Target, a GIY-YIG nuclease family protein from Pseudomonadota: MDLRDHAPVAIRPTGPKRAIGRSGIPSERLIPIEIIGEPTAGPKAGVVYVLKSAYGYKVGRTRNVPARMRAFGVHLPIVYTIPFCAWFDDCHEAERRYHNMFATKRINGEWFDLTDSDVEKIRMRA

Starting binder, a nanobody: QVKLEESGGGSVQAGGSLRLSCAASGHTYSIYIMGWFRQVPGKEREGVARIISANGRTWYADSVRDRFTISQDNAKNTVYLQMNSLKLEDTAIYYCTLAEFPPDNPSGIRVVWGQGTQVTVSS

The two are predicted to dock like this:
Amino acid sequence: MDLRDHAPVAIRPTGPKRAIGRSGIPSERLIPIEIIGEPTAGPKAGVVYVLKSAYGYKVGRTRNVPARMRAFGVHLPIVYTIPFCAWFDDCHEAERRYHNMFATKRINGEWFDLTDSDVEKIRMRA
Amino acid sequence: QVKLEESGGGSVQAGGSLRLSCAASGHTYSIYIMGWFRQVPGKEREGVARIISANGRTWYADSVRDRFTISQDNAKNTVYLQMNSLKLEDTAIYYCTLAEFPPDNPSGIRVVWGQGTQVTVSS
């Protein structure tokens, strides 16, 4: 069953309180605020996206933007935005390059303690 | 199973100070983030401040920067939010949170919320 909850409300309590977290899914299912570049052909083509939250920034990749955005709306239990995503001929290599670039700011896994200036650096290199 | 115990809320006049505390128990991973969100009725929750357990790095919302300070006592698994120069717009329910990053799922995040404590600032 779809237990969105959100906000309501949030919130209550017992857990979450179902509310929260809800599917704080916006009606349009949060999408990137900006999309840089265009899809290209090739077995490695895809996007790198940046997801922003109070807990940090997730830098990830996907070859299927709509499916990934839907999955975030359903499964990610936090409030977030997605400032942008960018197309690359090799999104795995691109993601790895960004992860290496910010390795000293890594919190864990794909999550980083970035600043808005860091996000702009990712955007400019797209 | 993570539990969060919050304390320190209450009422204060504008310009005053309050200190929130949140003690955590039951978390299983060494890397976690604790902090606070707040919610004014009828509005969405917003992040206030958080601190990364392993290295002490902090983040603050712009609206509270320079007025609020988050700190941690790792021996007690407790974080504190010192709120100075309080304004009417700081009135909200403040929720302690703990976020964990399971090491076997690099993209994963898991968050536990406290029950919330009311902070009321009056003129």

The site centred on target Tyr55, which was surrounded by binder Ile33, Phe37, Thr97, Ala99, Ile109 and Val111. Nearby, binder Phe101 lay against target Ile107, Asn108 and Trp111, while binder Arg50 and Arg57 formed salt bridges with target Asp113. Numbering is sequential along each chain and follows no antibody scheme.

Binding was never measured, and every structure and outcome here is a computed prediction. Each round mutated the template, meaning the best design so far.

## Round 1: Pro106

Mutating binder Pro106 to Arg in CDR3 left computed binding about level. The arginine kept proline's contact with target Gly109 and its backbone hydrogen bond to target Glu110, and added a salt bridge to that glutamate. Exposed charge pairs often barely repay the cost of shedding water, which may be why nothing was gained. The template was unchanged.

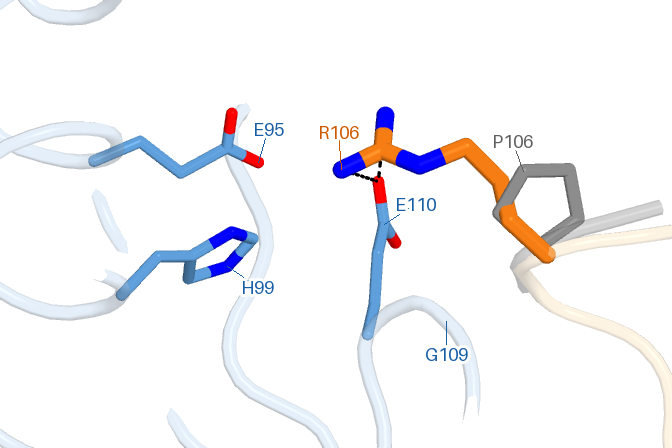
Pro106 to Arg, with the old side chain in gray, the new one in orange and target Glu95, His99, Gly109 and Glu110 in blue. These views use one predicted model apiece and draw its polar contacts as dashes; the text follows the consensus of the predictions, so the two can differ.

## Round 2: Phe101 and Pro106

With binder Phe101 to Ser and Pro106 to Thr together, computed binding went down sharply, and both were dropped. The binder could no longer be placed reliably on the target. Losing the aromatic ring against target Ile107, Asn108 and Trp111 was a plausible cause, but the mutations were not tested separately.

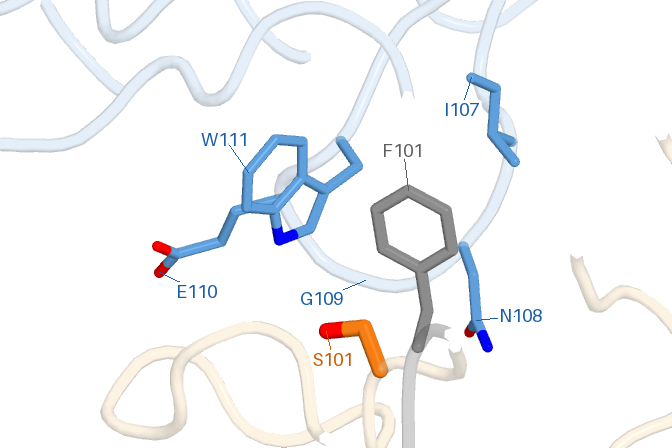
Phe101 to Ser, with target residues Ile107 through Trp111.

## Round 3: Ser107

Binder Ser107 to Trp in CDR3 sent computed binding up. Serine had offered only a backbone hydrogen bond to target Trp111. Tryptophan kept it and laid its broad ring against Ala71 and His75 on a target helix. The binder also shifted, gaining contacts with target Arg29 and Pro77 and losing the backbone bond to target Glu110, so the benefit may have come from the ring or the new pose. Trp107 entered the template.

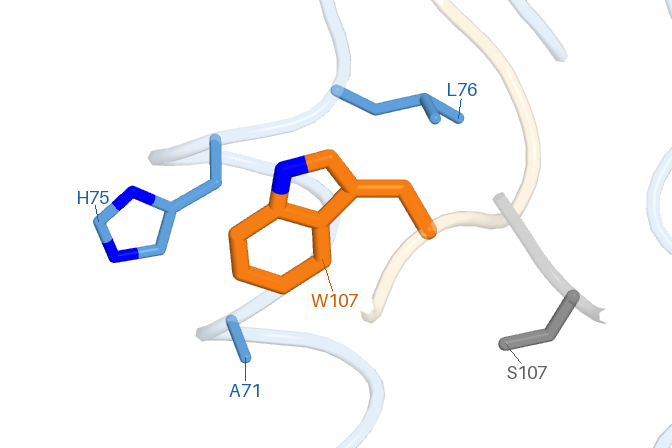
Ser107 to Trp beside target Ala71, His75 and Leu76, with the old binder laid onto the new pose.

## Round 4: Trp59

After binder Trp59 to Gln in CDR2, computed binding went down. Tryptophan had rested on target Ala54, whereas the smaller, polar glutamine found no lasting partner. The binder moved, and target Tyr55 lost its packing with binder Ile33 and its hydrogen bond with binder Thr97. The ring seemed to steady this particular pose, and it stayed.

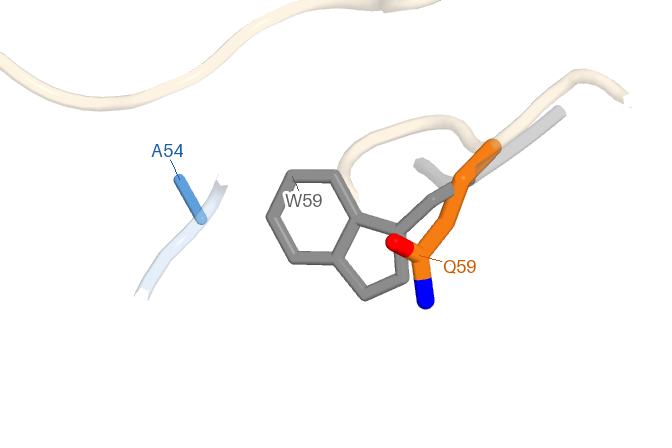
Trp59 to Gln, with target Ala54.

## Round 5: Phe101

Changing binder Phe101 to Met brought computed binding down. Methionine still touched target Ile107 and Trp111 and kept the backbone bond to target Asn108, but no longer packed against that asparagine. Binder Trp107 also lost its backbone bond to target Trp111. A flexible chain probably filled this space less well than a flat ring, and the template kept phenylalanine.

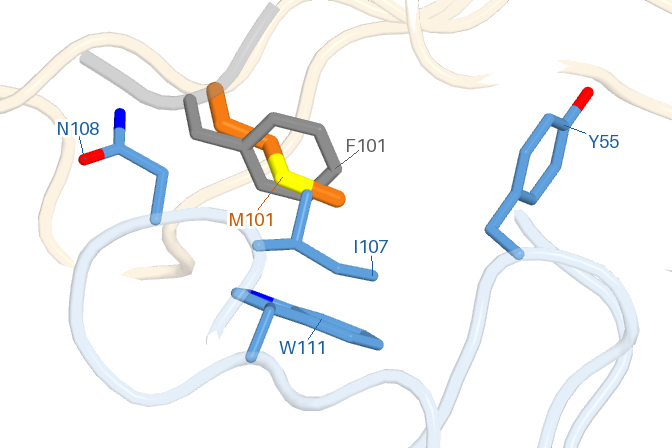
Phe101 to Met among target Tyr55, Ile107, Asn108 and Trp111.

## Round 6: Ser53

Binder Ser53 to Asn made little difference to computed binding and was not kept. Neither residue made steady contact with the target from this CDR2 position.

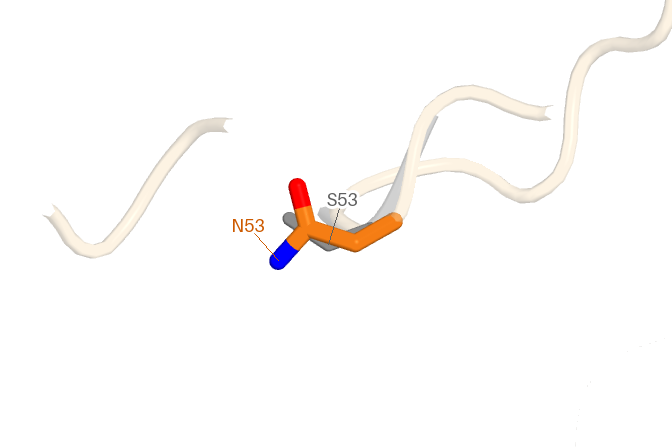
Ser53 to Asn, with no target residue near enough to draw.

## Round 7: Ile31 and Gly35

Binder Ile31 to Thr and Gly35 to Val were combined in CDR1, and computed binding went up. Threonine kept isoleucine's contact with target Ile107 but not with target Asn108. Valine reached target Tyr55, where glycine had no side chain to offer. Filling space beside that ring may have helped, though neither mutation could be credited alone.

Both joined the template. In the shifted pose, binder Trp59 left target Ala54, and binder Phe101 lost its backbone bond to target Asn108.

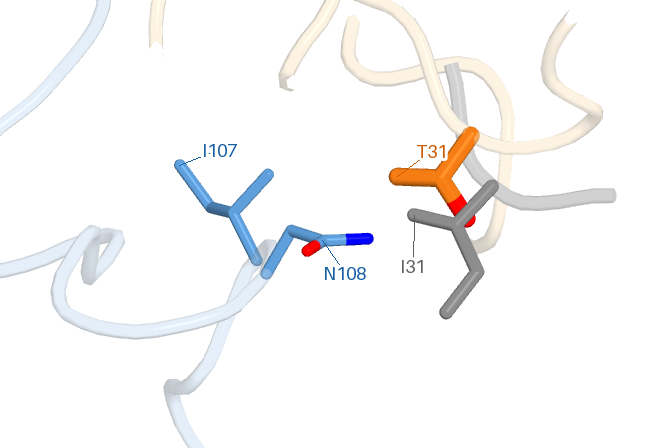
Ile31 to Thr, with target Ile107 and Asn108.

## Round 8: Arg50 and Ile109

Pairing binder Arg50 to Ile with Ile109 to Arg drove computed binding far down and left no dependable pose. Arg50 had bonded to the backbone of target Ala54, leaned on target Tyr55 and paired with target Asp113. Ile109 had nestled among target Tyr55, Ile78 and Trp111. Either removing a salt bridge or putting a charge into a hydrophobic patch could have done the damage. Neither mutation was kept.

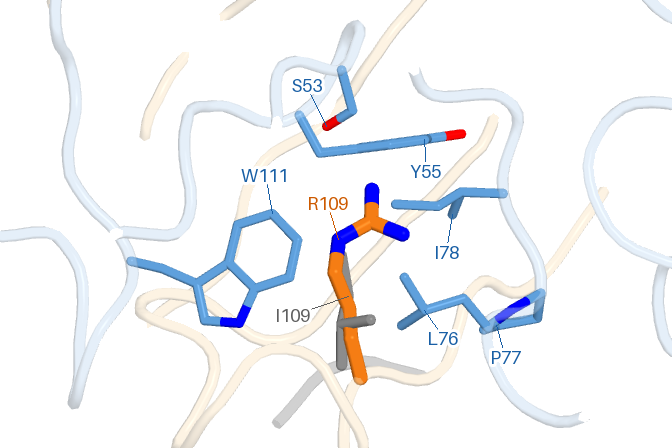
Ile109 to Arg near target Tyr55, Ile78 and Trp111, with the variant laid onto the earlier pose.

## Round 9: Ala54

With binder Ala54 to Arg in CDR2, computed binding held steady. Neither side chain engaged the target, although a shift in pose restored the backbone bond from binder Phe101 to target Asn108. The template kept alanine.

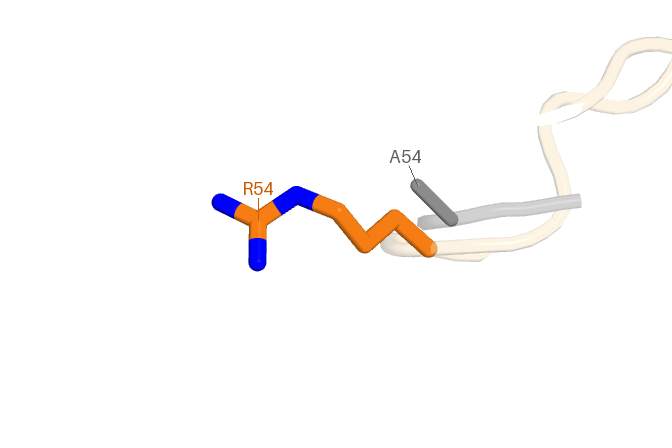
Binder Ala54 to Arg, with no target residue close enough to show.

## Round 10: Ile33

Binder Ile33 to Tyr in CDR1 took computed binding steeply down and was discarded. Tyrosine touched target Tyr55 and Ile107, just as isoleucine had. The pose changed, with binder Ile52 leaving target Ile107 and binder Phe101 rearranging its contacts. These exchanges did not explain so large a drop, though the ring may have been too bulky for the space.

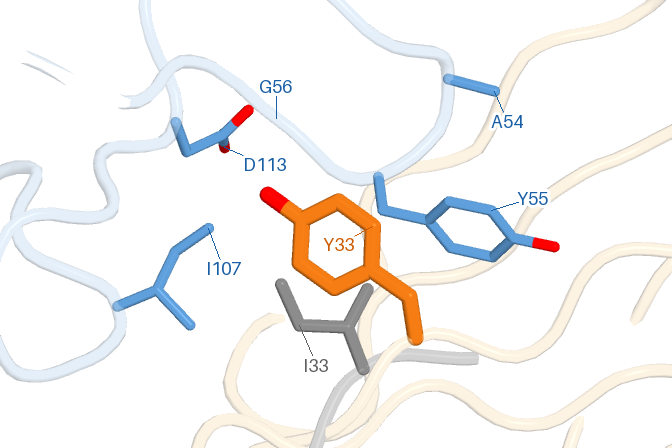
Ile33 to Tyr, with target Ala54, Tyr55, Gly56, Ile107 and Asp113.

## Round 11: Trp107

Reverting binder Trp107 to Ser left computed binding roughly where it was. Tryptophan had covered target Arg68, Ala71, Phe72 and His75, while serine only grazed the target in a shifted pose. Despite the gain in round 3, the helix contact appeared dispensable once CDR1 had changed. Trp107 remained in the template.

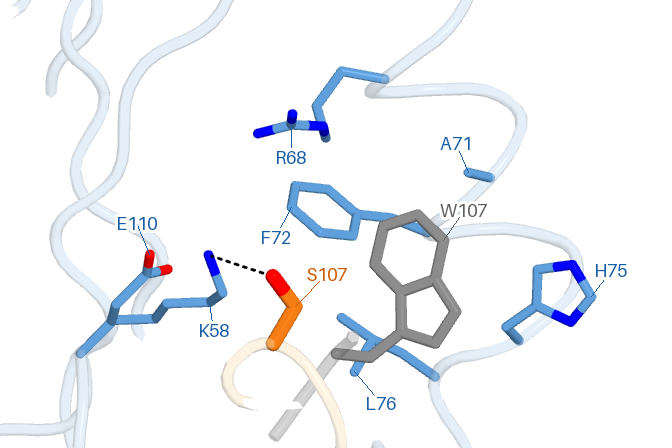
Trp107 to Ser, with target residues including Arg68, Ala71, Phe72 and His75.

## Round 12: Trp59

On mutation of binder Trp59 to Thr, computed binding was essentially unchanged, and the template stood. Neither residue held a target contact. Unlike in round 4, the ring had already left target Ala54, which probably made it cheaper to lose.

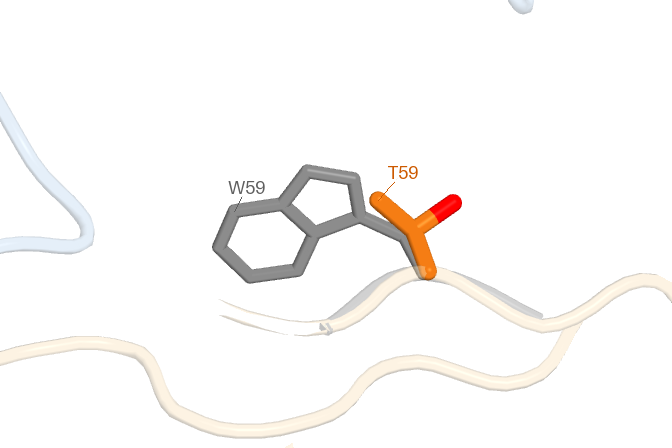
Trp59 to Thr, with the old binder laid onto the new pose and no target residue close enough to draw.

## Round 13: Val35

Binder Val35 to Glu sent computed binding down by a wide margin. Valine had packed against target Tyr55, but glutamate merely brushed target Ala54 and Tyr55, and binder Phe37 lost both of them. Burying a carboxylate in this largely nonpolar cluster was probably too costly. Valine stayed.

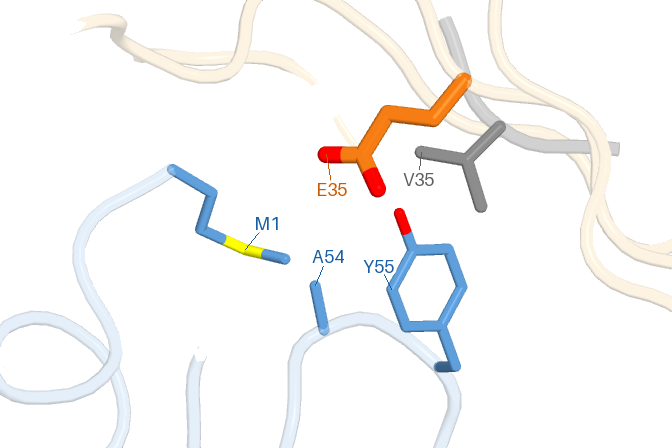
Val35 to Glu, with target Met1, Ala54 and Tyr55.

## Round 14: Ile52

Following binder Ile52 to Asn in CDR2, computed binding went up. Isoleucine had lain against target Ile107 and Asp113, whereas asparagine hydrogen-bonded to the aspartate. An amide was likely a better neighbour for that charge than a hydrocarbon.

As the binder resettled, its Arg50 gained a bond to the backbone of target Tyr55. Binder Phe101 reached the same tyrosine and traded packing against target Asn108 for a backbone bond. Asn52 was carried into the template.

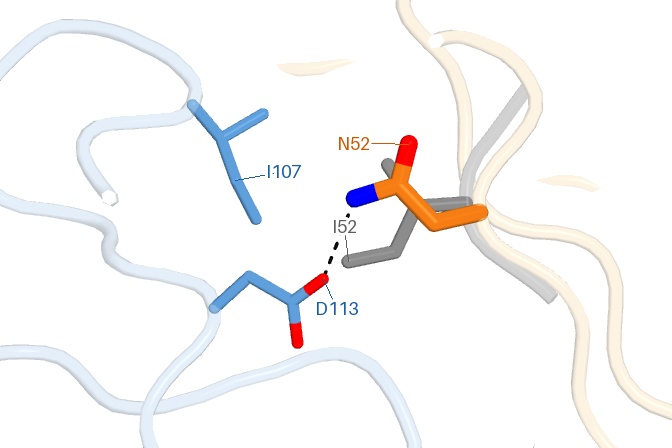
Ile52 to Asn, with target Ile107 and Asp113.

## Round 15: Phe101

With binder Phe101 to Val, computed binding went down. Valine kept the backbone bond to target Asn108 and touched both that residue and target Trp111, but fell short of target Tyr55 and Ile107. As with methionine, hydrophobicity alone seemed unable to replace the ring, which was retained.

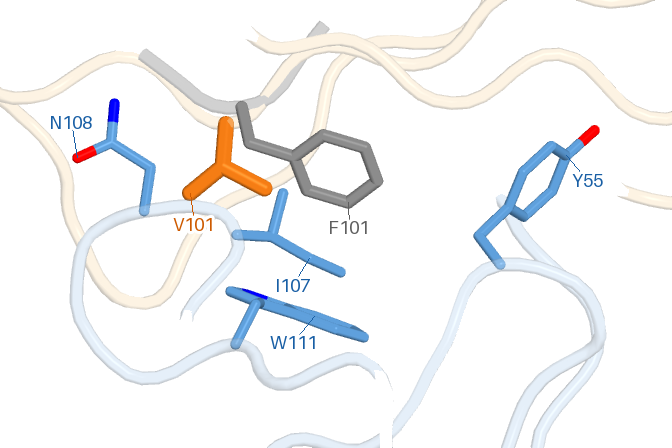
Phe101 to Val among target Tyr55, Ile107, Asn108 and Trp111.

## Round 16: Ala99

Binder Ala99 to Ser in CDR3 moved computed binding down and was set aside. Both residues packed against target Tyr55, so the contacts gave no clear reason. The added hydroxyl may have been buried without a partner.

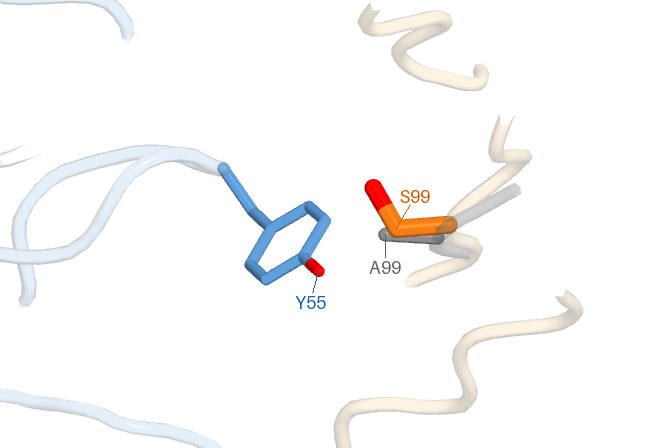
Ala99 to Ser, with target Tyr55.

## Round 17: Arg57

Mutating binder Arg57 to Ile had no appreciable effect on computed binding. The salt bridge to target Asp113 disappeared, and isoleucine only skimmed target His6. Binder Arg50 and Asn52 still engaged the aspartate, which perhaps made a third partner redundant. The template kept arginine.

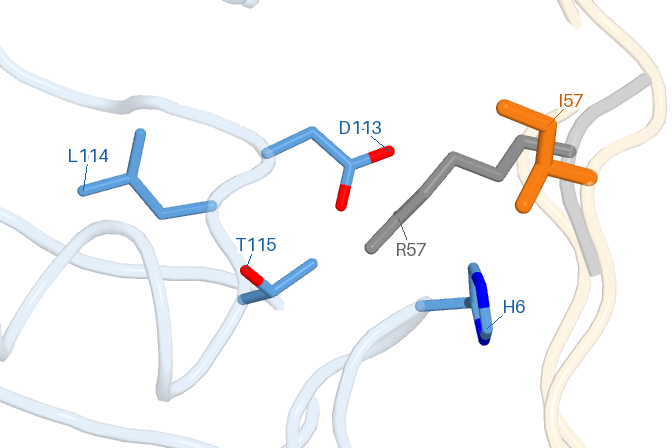
Arg57 to Ile, with target His6, Asp113, Leu114 and Thr115.

## The final design

The best design was the template from round 14: QVKLEESGGGSVQAGGSLRLSCAASGHTYSTYIMVWFRQVPGKEREGVARINSANGRTWYADSVRDRFTISQDNAKNTVYLQMNSLKLEDTAIYYCTLAEFPPDNPWGIRVVWGQGTQVTVSS

It carried Ile31 to Thr, Gly35 to Val, Ile52 to Asn and Ser107 to Trp. Computed binding had gone far up from the start, and the interface was predicted with confidence.

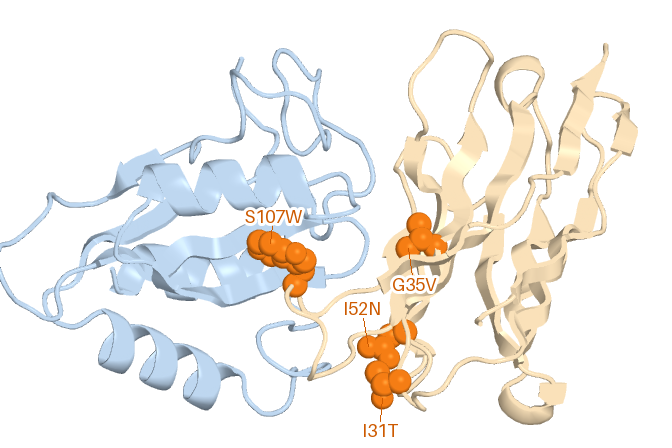
The final complex, with the target in pale blue, the binder in pale orange and the side chains that differ from the start as orange spheres.

## What the target wanted

The predictions favored a close-fitting, mostly nonpolar pocket around target Tyr55, built from binder Ile33, Val35, Phe37, Ala99, Ile109 and Val111, with a hydrogen bond from binder Thr97. At binder position 101, they preferred phenylalanine, spanning target Tyr55, Ile107 and Trp111, to methionine or valine. Target Asp113 was best served by charged and polar partners, binder Arg50 and Asn52. Binder Arg57 was replaceable, as were Trp59 and Trp107 once CDR1 had changed.

On the binder, the predictions disfavored a bulky ring at position 33, an acid at 35, a hydroxyl at 99 and loss of the ring at 101. They also argued strongly against replacing Arg50 with isoleucine while putting arginine at 109.